Designing a nanobody against a PspA-associated domain

The target is a PspA-associated domain-containing protein from Actinomycetota: MIIRILGEGQYRVDESAVADLNTIDAKIEQAVEGGDQEALTAQLTALHNEIIAAGKPVADDELEDSDLILPSADATLDEVRELLEESQEGLLPG

The starting nanobody, numbered sequentially along its chain: QVQLVESGGGSVQAGGSLRLSCAASGSTFSIFAMGWFRQAPGKEREGVAALLTDSGRTYYADSVKGRFTVSLDNAKNTVYLQMNSLKPEDTALYYCAALTALGSDSGPFGNYNYWGQGTQVTVSA

In silico complex, binder last:
């Protein structure tokens, strides 16, 4: 699976590693529901760090297809709420 | 959700120039790419020019390379298409499109999920 993080780059990640991120996805939803911007920023950062740690970077000088595009860690509560309203599965598939 | 509004279309003689604008509103923070597409009567819609918002990289169809330039004004969330040395073959309905977060991407012109209504460009011989 290739994941693009806005403002960061592309990472090749094993699909089993992506499935392990559901706990962080749930905490992101909880932070939005609770109106907690600091918790949201922390969980988006944790999500990105887990993807970077589990993945291998794809060089930026070629455009690779991405299976998923994720928002930046500085996304606001309102911005993430809008994304979640458009999504049927949270930020991650599963 | 993203809304896109094109402007700047019109009629021009071959060899002339036009500048198209596309103003984006709504969830613009989530936009990864902005693209220009065109569709002539009886033909399939084709990609013309694309710009990646985080890197500024641009991509062009071979038929417009060297004549068209895509650019972005981040402060206005507006993408432009400068069209120079226009030919009758450039006559088409031109669409602005956006590719956003939680989508997927497939090359510079694939998987765009938000579209404008289009602006007509007519180039007479």
């Amino acid at each position: 699976m290739i994941i693009r993080i806005l403002g960061e780059g592309q990472y090749r990640v094993d699909e089993s590693a992506v499935a392990d991120l559901n706990t962080i996805d749930a905490k992101i939803e909880q932070a939005v529901e609770g109106g907690d911007q600091e918790a949201l920023t922390a969980q988006l950062t944790a999500l990105h760090n887990e993807i970077i740690a589990a993945g291998k970077p794809v060089a930026d000088d070629e455009l690779e297809d991405s299976d998923l595009i994720l928002p930046s860690a500085d996304a606001t509560l309102d911005e993430v709420r809008e994304l979640l309203e458009e999504s049927q599965e949270g930020l991650l598939p599963g | 959700q993203v809304q896109l509004v094109e402007s700047g279309g019109g009629s021009v003689q071959a060899g002339g120039s036009l500048r198209l604008s596309c103003a984006a509103s709504g969830s613009t923070f989530s936009i990864f790419a902005m693209g220009w597409f065109r569709q002539a009567p009886g033909k399939e819609r084709e990609g013309v020019a694309a710009l990646l918002t985080d890197s500024g990289r641009t991509y062009y169809a071979d038929s417009v390379k060297g004549r068209f330039t895509v650019s972005l004004d981040n402060a206005k969330n507006t993408v432009y298409l400068q069209m120079n040395s226009l030919k009758p073959e450039d006559t088409a309905l031109y669409y602005c499109a956006a590719l956003t977060a939680l989508g997927s991407d497939s090359g510079p012109f694939g998987n765009y999920n938000y579209w404008g209504q289009g602006t007509q460009v007519t180039v007479s011989a």

Every structure and outcome here is a model's prediction, and none has been tested experimentally.

Round 1. The interface after the binder substitutions Ile31Met, Gly103Asn and Ser106Lys is predicted to be more stable. In CDR3, Lys106 rests against target Asp65, which serine only grazed, putting a positive charge beside an acidic loop. Asn103 keeps glycine's backbone hydrogen bond to target Ile69, and Met31 in CDR1 brushes target Leu6. We cannot divide the credit, but all three enter the running best.

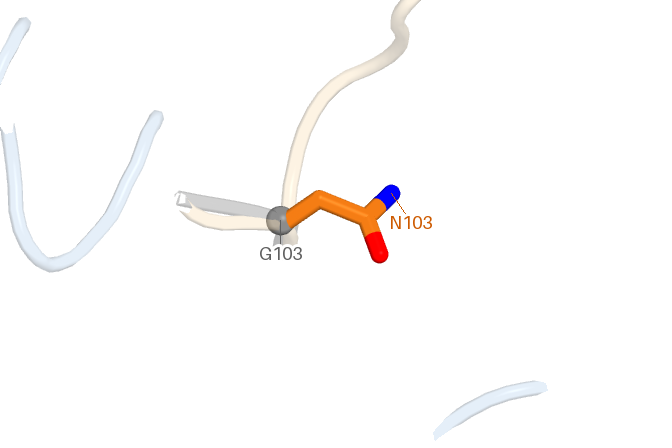
Gly103Asn, with no target residue near enough to draw; in these close-ups the old side chain is gray, the new one orange and the target blue. Here and below, any dashes link polar atoms that lie close in one sampled model; some don't hold up in repeat predictions, and the text doesn't count them.

Round 2. The Ser27Asn, Phe32Arg, Asp54Arg and Ser104Thr variant is expected to bind far worse, so we drop it. It has no reliable placement on the target. Phe32 lay against target Arg4, Leu6 and Ile69, where arginine may bring unwelcome positive charge, though any of the four could be responsible.

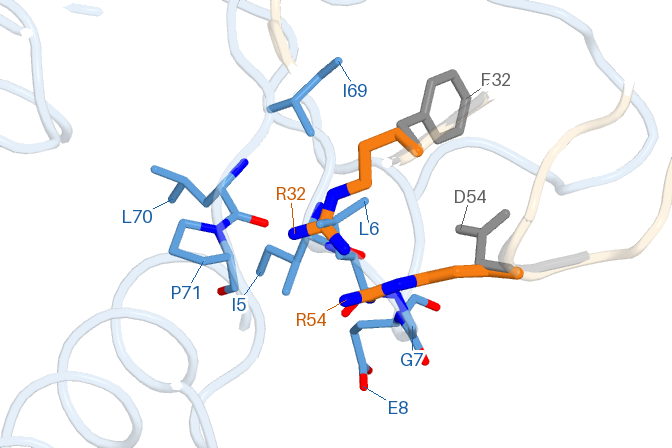
Phe32Arg and Asp54Arg, laid onto the earlier pose, near target Leu6, Gly7 and Ile69.

Round 3. Against the running best, Lys106Tyr is predicted to make a much poorer binder. Lysine's contact with target Asp65 gives way to no dependable binding arrangement. Perhaps the loop, with its present neighbors, cannot accommodate a ring here.

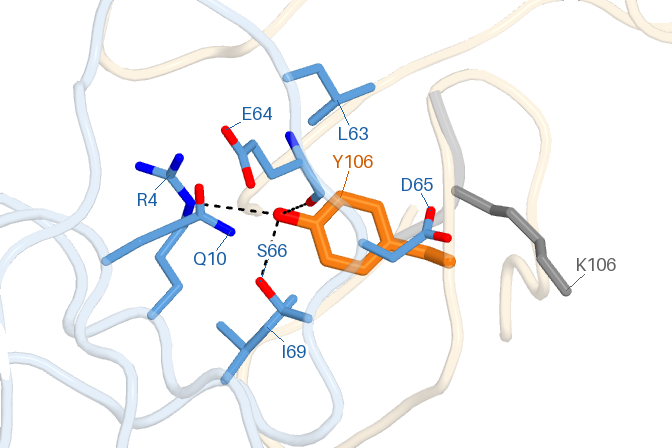
Lys106Tyr near target Glu64, Asp65 and Ser66.

Round 4. We change to Ser27Gln, Ser104Ala, Pro108Arg and Tyr114Trp, and the modelled hold is far looser. Ser27 and Tyr114 had hydrogen-bonded to target Glu82 and Glu86, and Ser104 lay against target Asp67. Without a trustworthy complex, we cannot say which change matters.

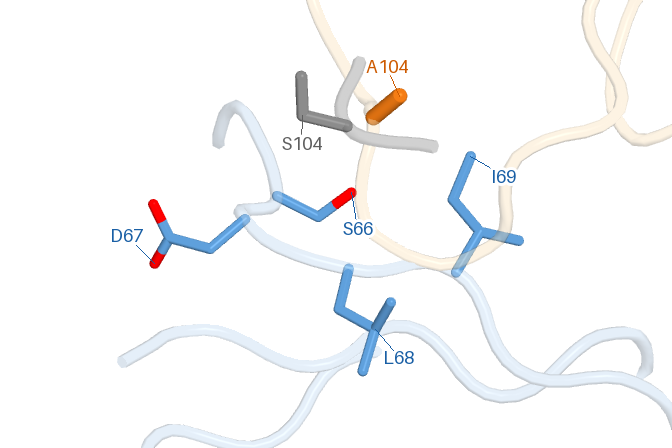
Ser104Ala, laid onto the earlier pose, near target Asp67 and Leu68.

Round 5. Comparing Tyr59Arg, Leu102Thr, Ser104Pro and Gly107Ala with the running best, the computed outcome is strongly negative for binding. The model cannot place this variant with confidence. Threonine offers less hydrophobic surface than Leu102 did to target Leu83 and Leu91, and proline may distort CDR3, but neither is tested alone.

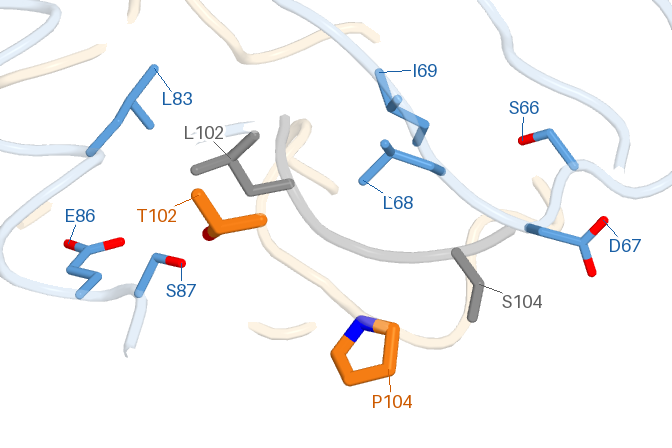
Leu102Thr and Ser104Pro, laid onto the earlier pose, near target Asp67, Ile69 and Leu83.

Round 6. As a result of Phe32Tyr, Leu102Gln, Ser104Ala and Tyr114Phe, predicted affinity falls sharply, and the binder's position is uncertain. Gln102 is polar where leucine met target leucines, and Phe114 lacks a hydroxyl to offer target Glu86. The cause remains open.

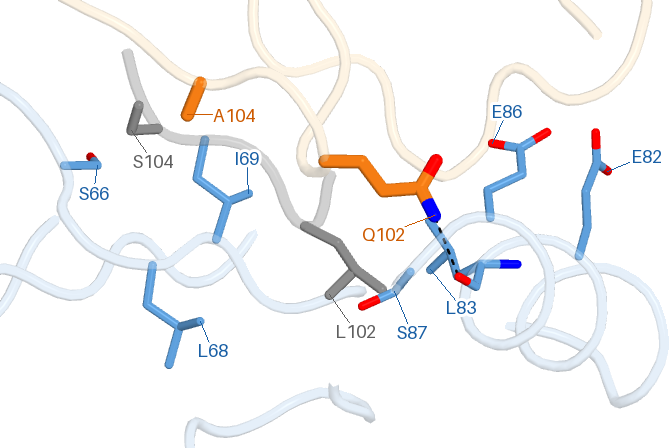
Leu102Gln and Ser104Ala near target Ile69 and Leu83.

Round 7. The interface after Leu102Phe is predicted to be far less stable. The ring keeps leucine's contacts and also reaches target Leu70, Pro71, Val80 and Leu84. However, binder Asp105 loses its salt bridge to target Arg4 and its packing against target Ile69. In this background, fitting the ring may disturb the rest of CDR3.

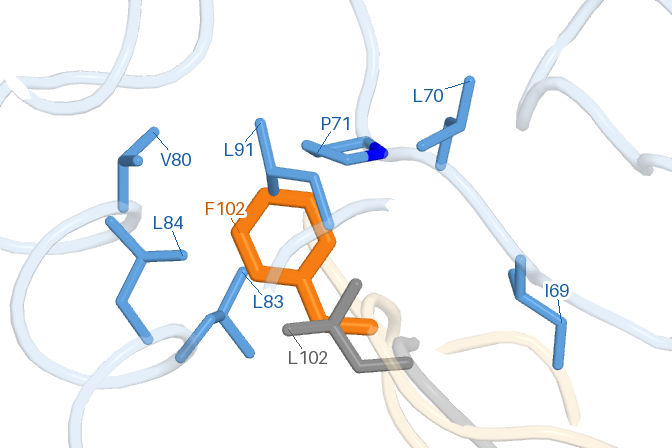
Leu102Phe among target Leu70, Pro71, Val80, Leu83 and Leu84.

Round 8. The Ser30Gly, Asp105Tyr and Lys106Ser variant is expected to bind worse, and we set it aside. Tyr105 lies against target Glu64 and keeps the backbone bond to target Ser66, but gives up aspartate's other bonds there and the salt bridge to target Arg4. Ser106 only skims target Asp65, and binder Phe29 leaves target Leu83.

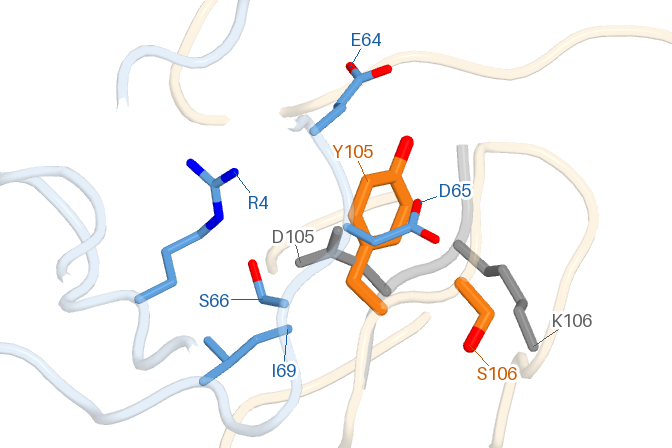
Asp105Tyr and Lys106Ser near target Arg4, Glu64, Asp65 and Ser66.

Round 9. Against the running best, Phe32Tyr, Leu102Phe, Asn103Tyr and Ser104Asp are predicted to give a much poorer binder, with no convincing docked position. Asp104 might repel target Asp67, though Leu102Phe alone was already costly in this background.

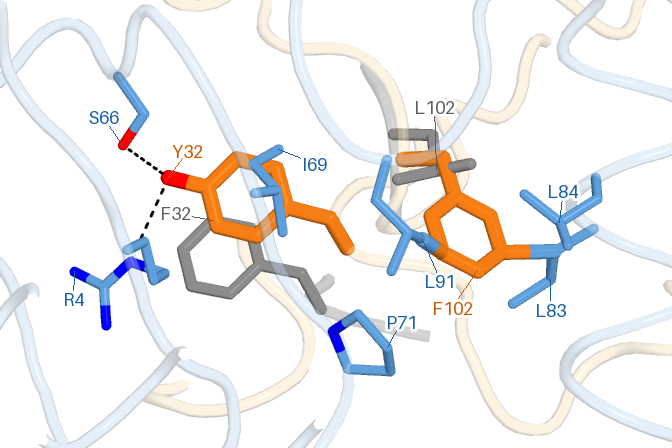
Leu102Phe and Phe32Tyr near target Arg4, Ile69 and Leu83.

Round 10. We change to Phe29Asn, Arg57Lys, Thr100Phe and Ser104Arg, and the modelled hold is much looser. Phe29 had covered target Glu79 and Leu83, and Arg57 in CDR2 had bonded to the backbone of target Asp60. No reliable structure shows what replaces those contacts.

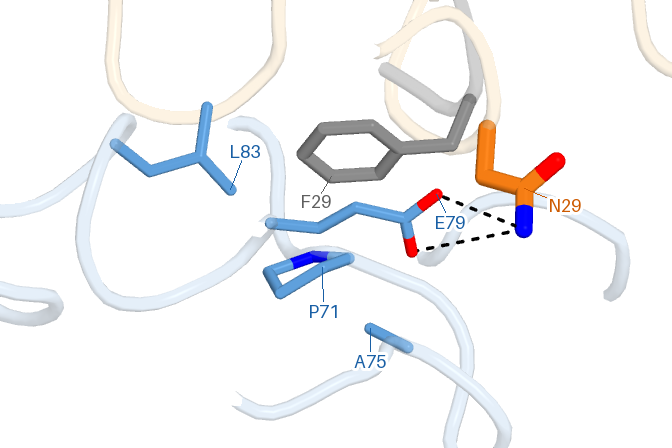
Phe29Asn near target Glu79 and Leu83.

Round 11. Comparing Asp105Tyr alone with the running best, the computed outcome is negative for binding. Tyrosine keeps the backbone bond and packing with target Ser66, but loses the other hydrogen bonds to it and the salt bridge to target Arg4. Relief from the like charge of target Asp65 apparently does not compensate here.

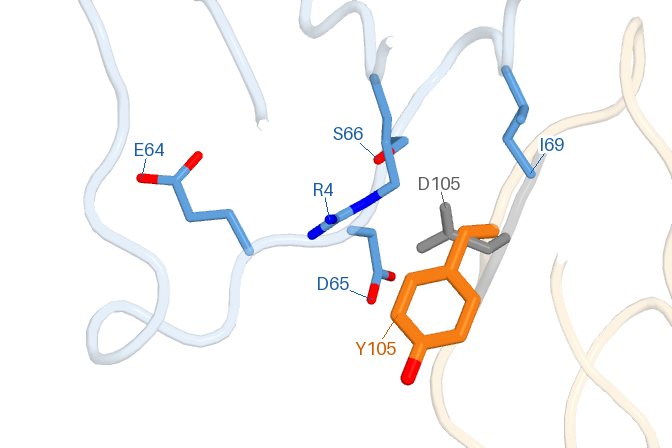
Asp105Tyr near target Arg4, Asp65 and Ser66.

Round 12. As a result of Met31Phe, Thr100Ile, Asp105Asn and Gly107Lys, predicted affinity drops steeply, and no credible complex emerges. Asparagine cannot form a salt bridge with target Arg4, and lysine may constrain the backbone where Gly107 bonded to target Asp65. Neither effect is isolated.

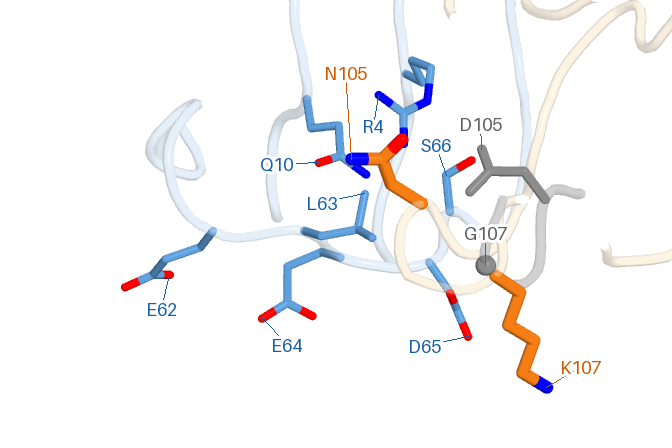
Asp105Asn and Gly107Lys, laid onto the earlier pose, near target Arg4, Asp65 and Ser66.

Round 13. The interface after Ser27Asn, Phe29Trp and Lys106Tyr is predicted to be much less stable, with the binder's placement unresolved. The first two alter contacts with the target helix at Glu79, Glu82 and Leu83. But Lys106Tyr alone had a similar result, so we learn little about them.

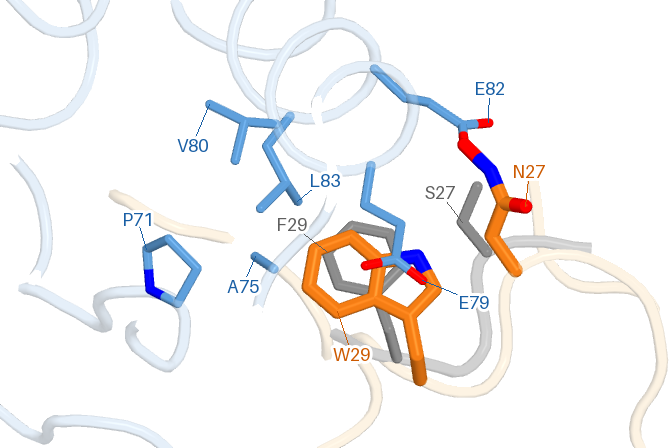
Phe29Trp and Ser27Asn near target Glu79, Glu82 and Leu83.

Round 14. The Asp54Trp variant is expected to bind far worse and is dropped. This CDR2 aspartate made only a glancing contact with target Gly7, yet replacing it leaves no dependable complex. Bulk or lost charge may matter, but the contacts do not explain it.

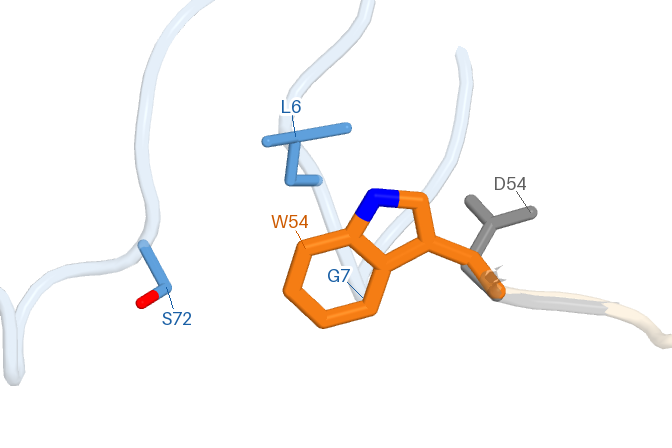
Asp54Trp, laid onto the earlier pose, near target Leu6, Gly7 and Ser72.

Round 15. Against the running best, Ser27Pro, Phe29Arg, Asp105Tyr and Lys106Tyr are predicted to make a better binder. Arg29 trades phenylalanine's contact with target Leu83 for salt bridges to target Asp74 and Glu79, a natural match for this acidic patch. Pro27 exchanges a hydrogen bond for packing against target Glu79 and Glu82. Tyr105 gives up target Arg4 but hydrogen-bonds to target Glu64, while Tyr106 lies against target Asp65 and bonds to target Asp67. Each tyrosine was unfavorable alone, so they may depend on each other or on the CDR1 substitutions. We carry all four forward.

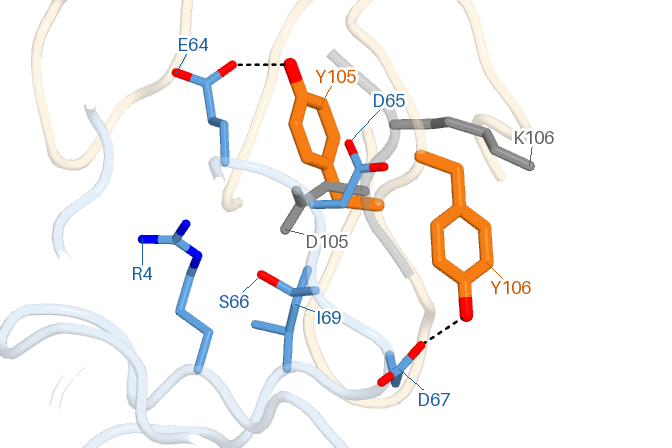
Asp105Tyr and Lys106Tyr near target Glu64, Asp65, Ser66 and Asp67.

Round 16. We change to Tyr114Gly, and the modelled hold is tighter. Tyrosine, at the end of CDR3, packed against and hydrogen-bonded to target Glu86, whereas glycine makes no lasting contact. The contacts do not explain the gain, though the loop may settle more freely. Gly114 joins the running best.

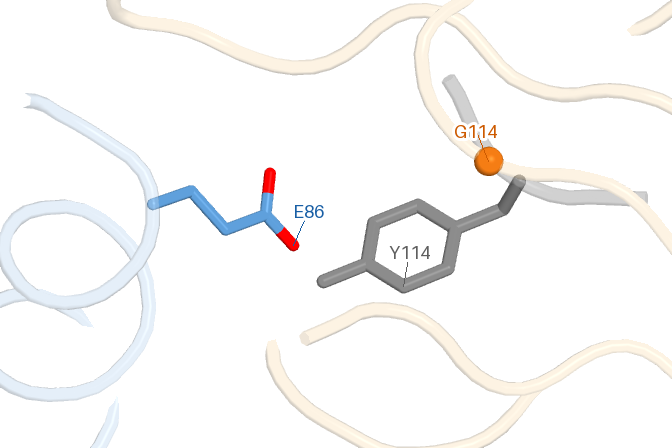
Tyr114Gly beside target Glu86.

Round 17. Comparing Leu102Phe with the running best, the computed outcome is positive for binding, and we keep it. The ring holds on to target Leu83 and Leu84, leaves Leu91, and adds Leu70, Pro71 and Val80, with the backbone bond to target Ile69 intact. Unlike in round 7, there is no Asp105 salt bridge to lose, and binder Asp54 now pairs with target Arg4. That may be why the same substitution fares differently.

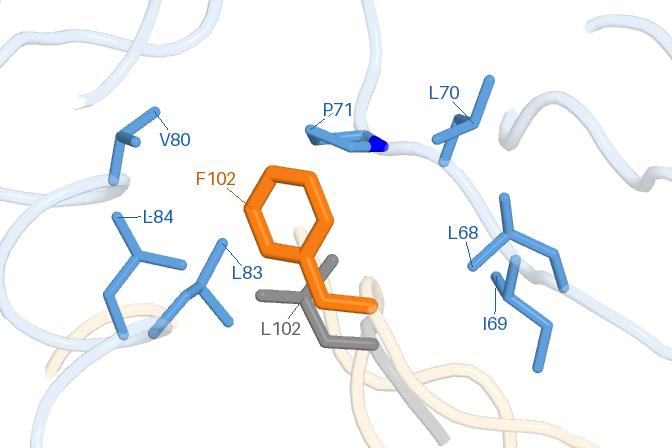
Leu102Phe among target Leu70, Pro71, Val80, Leu83 and Leu84.

The best design overall combines rounds 1, 15, 16 and 17, and is predicted to bind far better than the start, with a confidently modelled interface: QVQLVESGGGSVQAGGSLRLSCAASGPTRSMFAMGWFRQAPGKEREGVAALLTDSGRTYYADSVKGRFTVSLDNAKNTVYLQMNSLKPEDTALYYCAALTAFNSYYGPFGNYNGWGQGTQVTVSA

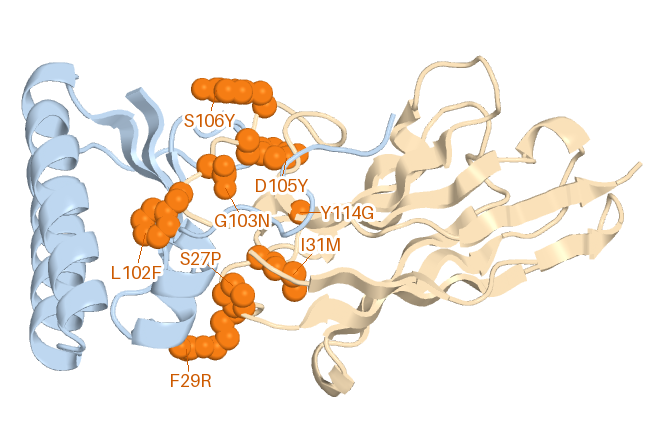
The final complex, with the target pale blue, the binder pale orange and side chains that differ from the start as orange spheres.

So what does this target want? The predictions favor a CDR3 whose backbone at 102, 103 and 105 bonds to target Ile69 and Ser66. They favor a hydrophobic side chain at 102, between the target's strand and helix, with phenylalanine preferred only in the later background. Binder Phe32 stays against target Arg4, Leu6 and Ile69, and Asp54 supplies a negative charge for that arginine.

Around this core, the predictions favor partners for the target's acids. Binder Arg29 meets Asp74 and Glu79, with Pro27 packed alongside. Binder Arg57, Tyr59 and Tyr105 meet Glu64, and Tyr106 meets Asp67. Position 114 does better with glycine than with tyrosine.

They discourage tryptophan at 54, and either tyrosine at 105 or 106 introduced alone. Every variant that replaced Phe32 or Ser104, or made 102 polar, also fared badly, though always alongside other substitutions. Above all, the predictions favor judging a side chain together with its neighbors.